# Shaping a nanobody to a patch of shikimate kinase

The surface this binder covers is a mixed patch of helix, strand and loop, where oily side chains sit beside polar and charged ones. It belongs to shikimate kinase from Xanthomonadaceae, and the sequence shown may be just one domain of the enzyme.

Target: MAESIVVYGPMASGKSLNAEAICQAYGLKRVVELDERLQRKGEDWQLSQNDVVMLTNDQALAERTAQRMRVKTVAITEARLRVGAAWRALR

Starting nanobody: QVQLVESGGGLVQAGGSLRLSCVVSGSTISTNGMGWYRQAPGKQRELVAAIFTDGGTNYVDSVKGRFTISKDNAKKTVYLQMNSLKPEDTADYFCNLELARPPYPSVWGQGTQVTVSS

This is the structural model for those sequences.
Amino acid sequence: MAESIVVYGPMASGKSLNAEAICQAYGLKRVVELDERLQRKGEDWQLSQNDVVMLTNDQALAERTAQRMRVKTVAITEARLRVGAAWRALR
Amino acid sequence: QVQLVESGGGLVQAGGSLRLSCVVSGSTISTNGMGWYRQAPGKQRELVAAIFTDGGTNYVDSVKGRFTISKDNAKKTVYLQMNSLKPEDTADYFCNLELARPPYPSVWGQGTQVTVSS
Repeated sequence: MAESIVVYGPMASGKSLNAEAICQAYGLKRVVELDERLQRKGEDWQLSQNDVVMLTNDQALAERTAQRMRVKTVAITEARLRVGAAWRALR
Repeated sequence: QVQLVESGGGLVQAGGSLRLSCVVSGSTISTNGMGWYRQAPGKQRELVAAIFTDGGTNYVDSVKGRFTISKDNAKKTVYLQMNSLKPEDTADYFCNLELARPPYPSVWGQGTQVTVSS
């Protein structure tokens, strides 16, 4: 069981495309989209202190969520470096 | 304004070693991940090594066990120690910093050439 993180970066930064790779790089299990417009119907968006990559375009929301959940924020630029060669660029 | 300056490249015989340095001005490196990239003639630029804000590292498979990335936050310097150099390591080597805040600018140095002769 690994501590959750909140990954932030701008729209079209590749967060959603690479969400599974980010989970694997951080040893996490599932993804929750924090931005309401990007949430899919029927998906579980329940937050947890463990095993979750939380995604948002909004750095301030990331910081508030991380503080409330007592987890860390990660900028997309660092997540991309940690994913490394598995990172898929948007076309 | 953020600037990166690489140094330490040169000509070396196969099996030799070089240490590259990348000095960063205009930003701290304690809160940003950094990477070394290389580009051989006719090839795309590839990530060689990365160092994260937590001190963790990652390497492309072809250099694992031979290259070591490290940093000195106080000197704002990132290093690439290259041992057991091979002719296929010949390339222009660049360091890169991506700032972790909007608009997330990517800053590159001018590069330092490494040439490994057989």

Every structure and binding effect here comes from computation, not experiment. Numbering runs sequentially along each chain, with no antibody scheme. Each variant is built on, and compared with, the template, meaning the leading design at that point. CDR1, CDR2 and CDR3 are the nanobody's binding loops.

## 1. A100L

Ala100 sits in the binder's CDR3. The starting design cannot be placed reliably on the target, so none of its residues has known partners. What does A100L do to binding?

It weakens predicted binding. The larger, oilier leucine leaves the placement uncertain, so no contact explains the decline.

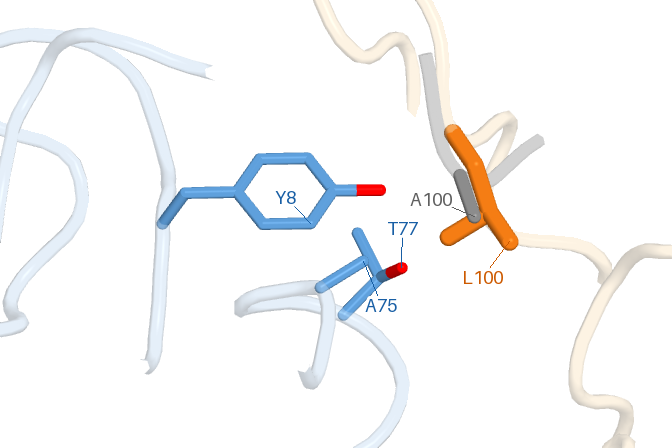
A100L beside target Tyr8, Ala75 and Thr77, with the old side chain gray, the new one orange and target residues blue. The close-ups each come from a single predicted structure, whose polar contacts are dashed; the text follows the consensus of the predictions, so the two can differ.

## 2. T53Y and Y104I

One mutation adds an aromatic ring to CDR2, and the other removes one from CDR3. Would you expect T53Y with Y104I to help this binder engage the target?

No, the pair should hinder engagement, according to the prediction. Without a dependable model of the complex, neither mutation can be singled out.

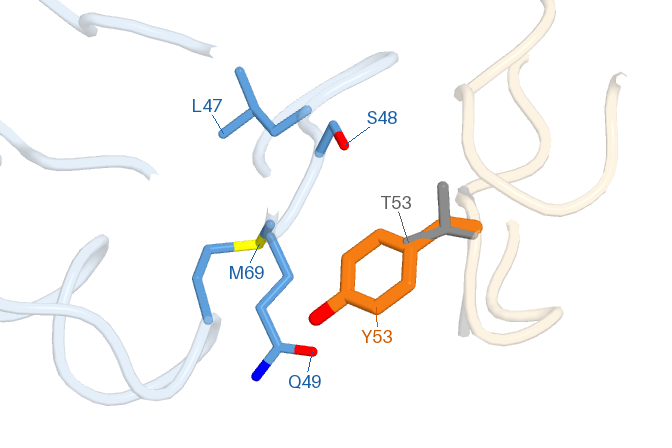
T53Y near target Leu47, Ser48, Gln49 and Met69, with the old binder overlaid on the new pose.

## 3. F52Y and L99F

Here Phe52 in CDR2 gains a hydroxyl, while Leu99 in CDR3 becomes aromatic. In what direction, if any, would F52Y with L99F move binding?

Downward, as computed. The binder still finds no convincing position, and the cause remains open.

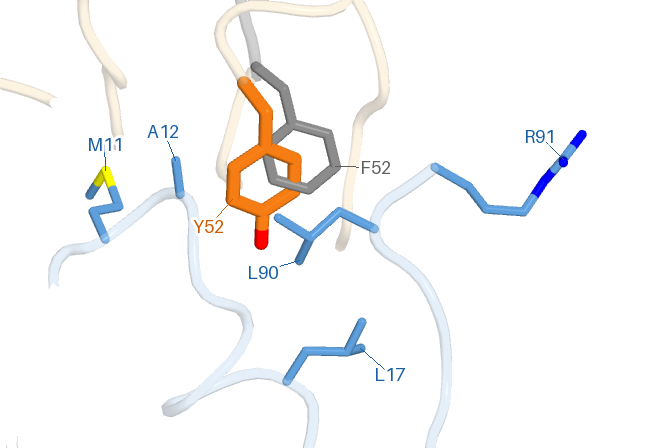
F52Y near target Met11, Ala12, Leu17, Leu90 and Arg91, with the old binder overlaid on the new pose.

## 4. E98D

Aspartate keeps the negative charge of CDR3's Glu98 on a shorter arm. Would E98D tighten or loosen the grip on the target?

Loosen it, the model suggests. Neither version docks convincingly, so we cannot point to a lost contact.

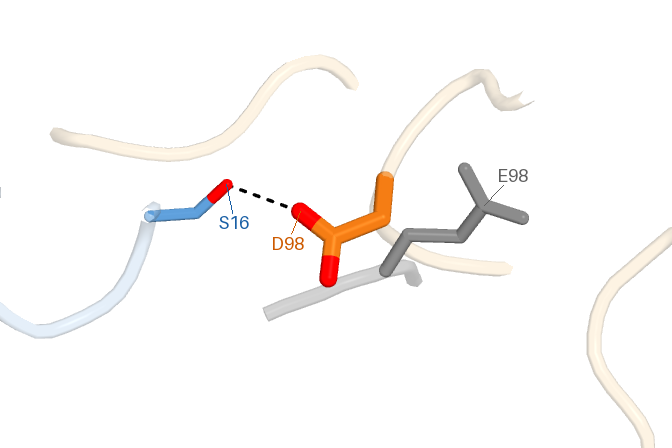
E98D near target Ser16, with the old binder overlaid on the new pose.

## 5. F52N

This variant trades the ring of CDR2's Phe52 for a small polar amide. What does F52N do to binding?

Predicted binding weakens. Giving up hydrophobic surface may be costly, but tyrosine also featured in a decline here, and no trustworthy contacts settle the matter.

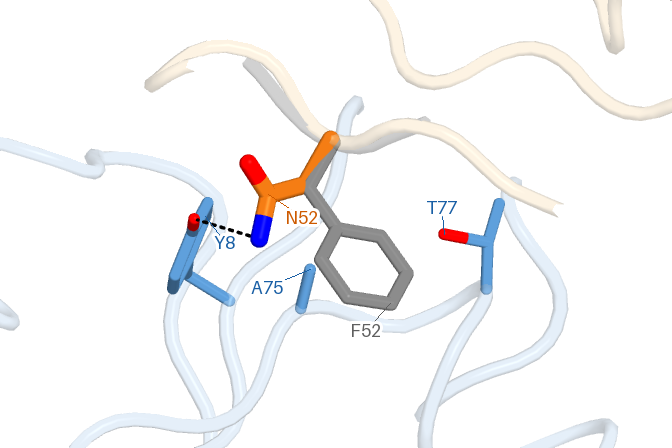
F52N near target Tyr8, Ala75 and Thr77, with the old binder overlaid on the new pose.

## 6. M34A and T53S

Both mutations trim side chains, in CDR1 and CDR2 respectively. Would you expect M34A with T53S to help engagement?

No, they are predicted to hinder it. The interface remains unresolved and offers no explanation, and the starting design is still the template.

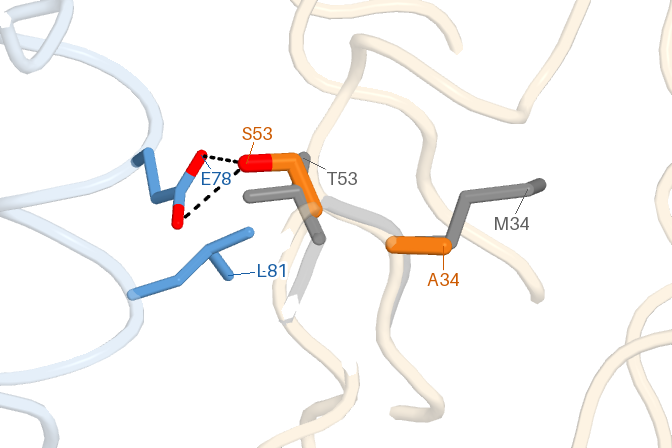
T53S and M34A with target Glu78 and Leu81.

## 7. G33V and Y104F

Gly33 in CDR1 acquires a branched hydrophobic side chain, and Tyr104 in CDR3 loses its hydroxyl. Which way, if at all, would G33V with Y104F move binding?

Sharply upward, in the prediction, and this variant becomes the template. A credible complex emerges. The binder's Val33 rests against target Glu78 and Leu81, while its Phe104 nestles among target Tyr8, Gly9, Pro10, Ala75, Ile76 and Thr77. That largely nonpolar site plausibly suits a ring with no hydroxyl to bury, and valine supplies packing surface that glycine lacks. The mutations arrive together, so neither earns the credit alone.

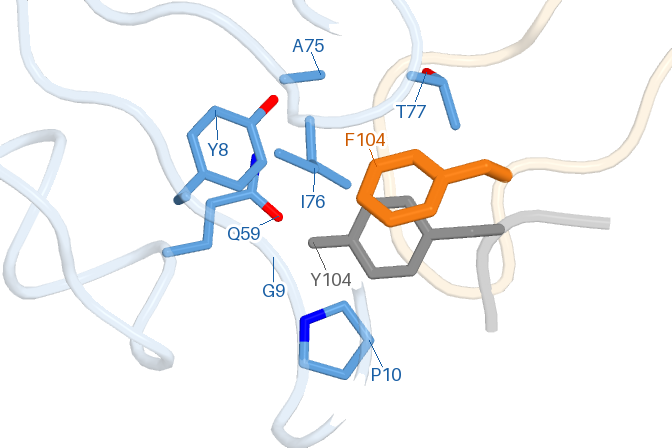
Y104F with target Tyr8, Gly9, Pro10, Gln59, Ala75, Ile76 and Thr77.

## 8. E98G and F104V

In CDR3, Glu98 only grazes target Thr77 and Arg80, while Phe104 occupies the site around target Pro10 and Ile76. Would E98G with F104V tighten or loosen the grip?

Loosen it greatly, as modelled. Neither new residue keeps a lasting contact, and the binder shifts. Its Val33 leaves target Leu81, and its Thr53 loses its hydrogen bonds to target Glu78. Valine is probably too small to replace the ring, though glycine's flexibility may contribute.

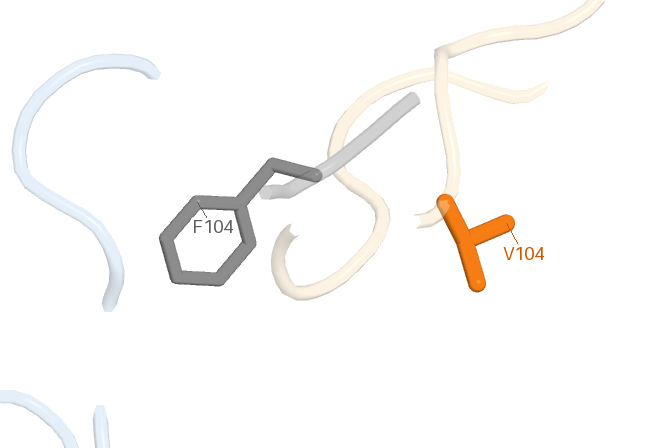
F104V, with the old binder overlaid on the new pose and no target residue near enough to draw.

## 9. E98P and F104N

Again the binder has Glu98 skimming target Thr77 and Arg80, and Phe104 in its nonpolar site. What do E98P and F104N do to binding?

They weaken predicted binding severely, and the complex loses its defined arrangement. An amide seems a poor match for the ring's surroundings, and proline may also distort CDR3.

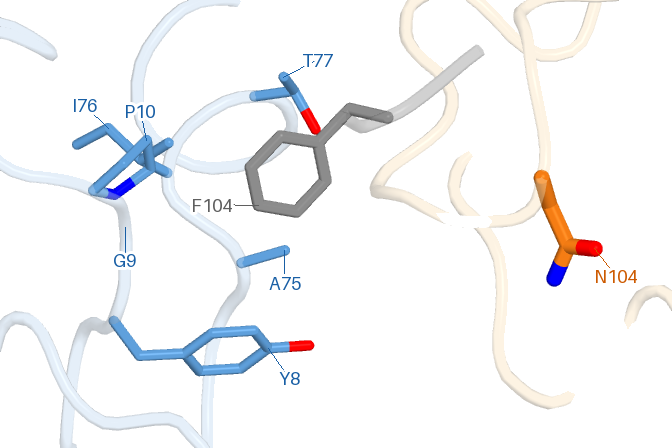
F104N with target Tyr8, Gly9, Pro10, Ala75, Ile76 and Thr77, the variant overlaid on the earlier design's pose.

## 10. R101W

Arg101 in CDR3 makes only glancing contact with target Gln59. Would you expect R101W to help the binder engage?

No, it is expected to hinder engagement. Tryptophan likewise just brushes Gln59, so the contacts do not explain the loss. Perhaps a large hydrophobic ring finds little to cover at this polar spot.

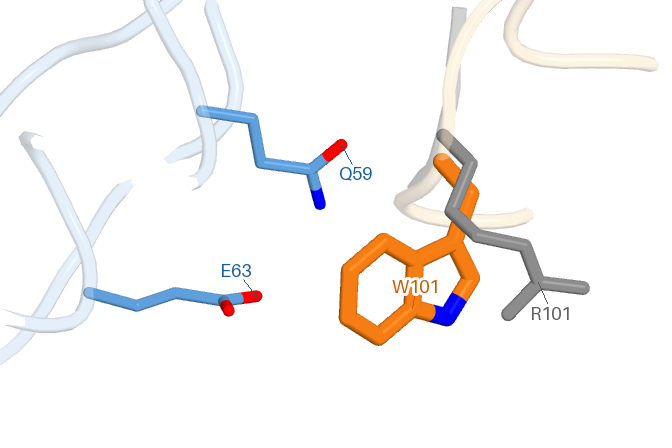
R101W with target Gln59 and Glu63.

## 11. V33T

The binder's Val33 lies against target Glu78 and Leu81. Threonine has a similar shape, with a hydroxyl replacing a methyl. In what direction, if any, would V33T move binding?

Downward, by the calculation. Thr33 hydrogen-bonds to Glu78 in place of valine's packing, and the binder's Glu98 settles against target Thr77. The new bond may not repay the cost of stripping water from both partners.

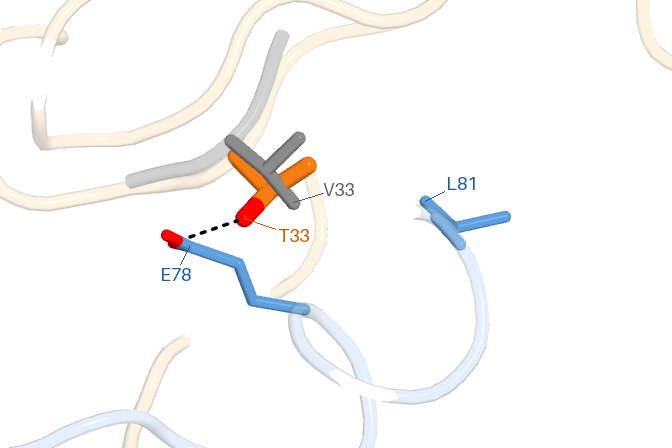
V33T with target Glu78 and Leu81.

## 12. N58G and F104N

Asn58 in CDR2 hydrogen-bonds to the backbone of target Leu81 and Arg82, while the binder's Phe104 sits by target Pro10 and Ile76. Would N58G with F104N tighten or loosen the grip?

The predicted grip loosens drastically, and the binder can no longer be positioned reliably. Glycine cannot supply those side-chain bonds. Still, each replacement of Phe104 has accompanied a steep decline, which suggests that losing the ring is the common cause.

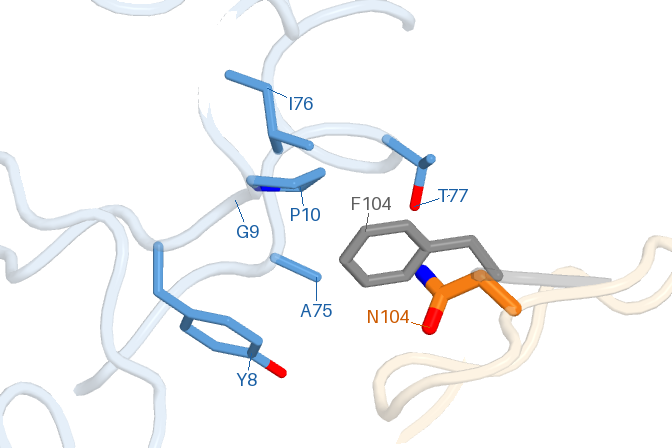
F104N with target Tyr8, Gly9, Pro10, Ala75, Ile76 and Thr77, the variant overlaid on the earlier design's pose.

## 13. E98Q

Glutamine keeps the length of the binder's Glu98, which lightly touches target Thr77 and Arg80, but drops its charge. What does E98Q do to binding?

It strengthens predicted binding, giving us a new template. Gln98 presses against Thr77, although the binder's Val33 slips off target Leu81. A neutral amide is probably easier to bury than an acid, especially with target Glu78 next to Thr77.

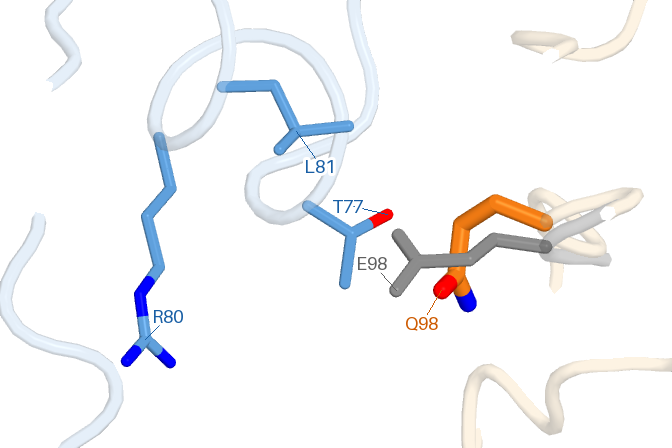
E98Q with target Thr77, Arg80 and Leu81.

## 14. L99F and R101G

In CDR3, Leu99 skims target Thr77 and Arg101 skims target Gln59. Would you expect L99F with R101G to help engagement?

No, modelled engagement seems about the same, and the template stays. Both contacts remain faint, and the binder's Phe104 loses its packing against target Ile76. Arginine appears dispensable here, unless the two mutations offset each other.

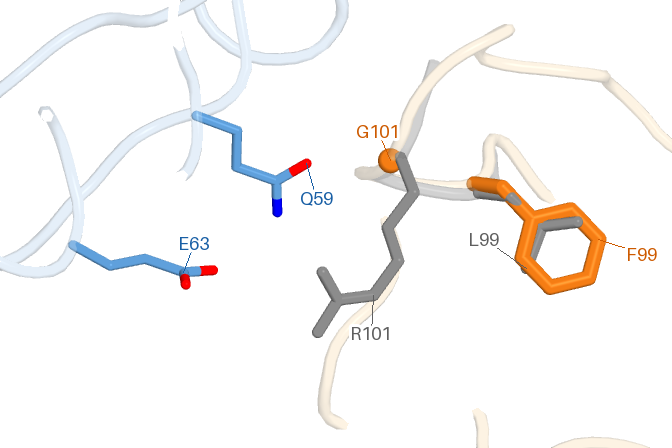
R101G and L99F with target Gln59 and Glu63.

## 15. V33F and R101Y

The binder's Val33 now leans on target Glu78, and its Arg101 still grazes target Gln59. Where would V33F with R101Y move binding?

Far downward, the prediction says. Phe33 reaches both Glu78 and Leu81, while Tyr101 remains at the fringe of Gln59, so the contacts alone do not account for the fall. The ring at 33 may crowd the helix, and tyrosine may share tryptophan's drawback at 101.

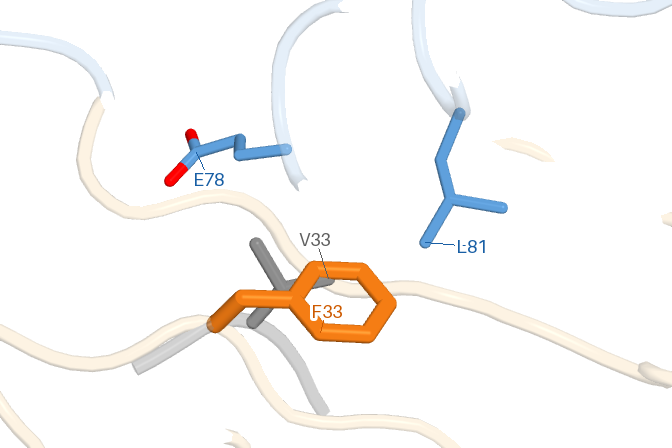
V33F with target Glu78 and Leu81.

## 16. R101S and P105G

Within CDR3, Arg101 hardly meets target Gln59, and Pro105 has no consistent partner. Would R101S with P105G tighten or loosen the grip?

Tighten it, as computed, and this variant becomes the template. Ser101 hydrogen-bonds to Gln59, while Gly105 stays clear of the target. The binder's Asn58 gives up its bond to the backbone of target Leu81. A short polar side chain may suit Gln59, or glycine may let the loop settle; this variant cannot separate the two.

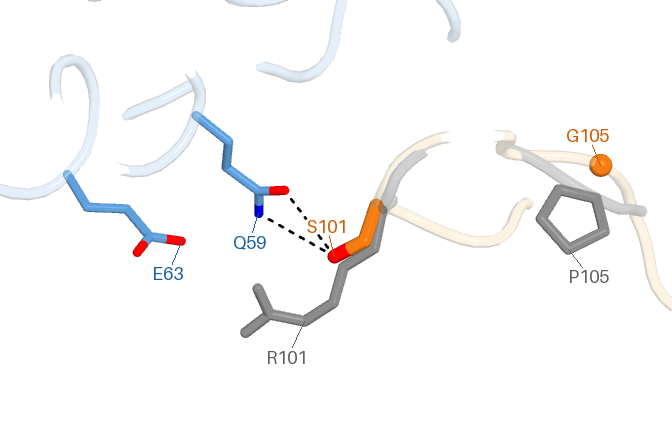
R101S and P105G with target Gln59 and Glu63.

## 17. D54N

Asp54 in CDR2 forms a salt bridge with target Arg82. Asparagine has nearly the same shape but no charge. What does D54N do to binding?

It weakens predicted binding greatly, leaving no reliable docking arrangement. Since only this residue changes, the charge pairing probably helps hold the binder in place.

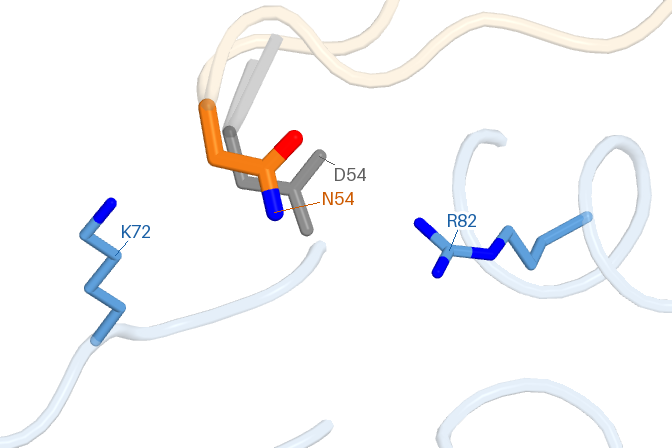
D54N with target Lys72 and Arg82.

## What this target wants

The best design is variant 16, carrying G33V, E98Q, R101S, Y104F and P105G. Its predicted binding is far better than that of the starting design, though its interface is modelled with only moderate confidence.

Final nanobody: QVQLVESGGGLVQAGGSLRLSCVVSGSTISTNVMGWYRQAPGKQRELVAAIFTDGGTNYVDSVKGRFTISKDNAKKTVYLQMNSLKPEDTADYFCNLQLASPPFGSVWGQGTQVTVSS

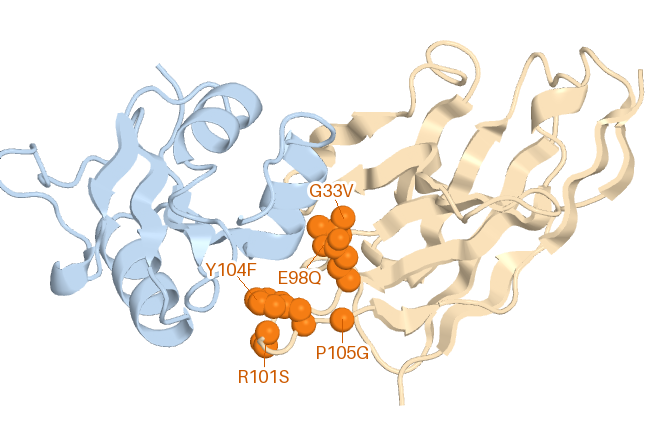
The final complex, with the target pale blue, the binder pale orange and side chains that differ from the start as orange spheres.

The predictions favor two main points of attachment. One is phenylalanine at binder position 104, against target Tyr8, Pro10, Ala75, Ile76 and Thr77. Around it, CDR3 does best with neutral glutamine at 98 against target Thr77, and with serine at 101 bonding to target Gln59, tested only alongside glycine at 105. The backbone of the binder's Ala100 also bonds to target Tyr8.

The other is the target helix bearing Glu78, Leu81 and Arg82. Here the predictions favor a compact hydrophobic valine at binder position 33 and a negative charge at 54. The binder's Phe52 spans those helix residues, its Ala50 and framework Leu47 cover Leu81, its Thr53 hydrogen-bonds to Glu78, and its Asn58 bonds to the backbone of Arg82.

The predictions argue against neutralizing Asp54, putting threonine at 33 or putting tryptophan at 101. From paired mutations, they also caution against small or polar residues at 104 and against aromatic rings at both 33 and 101.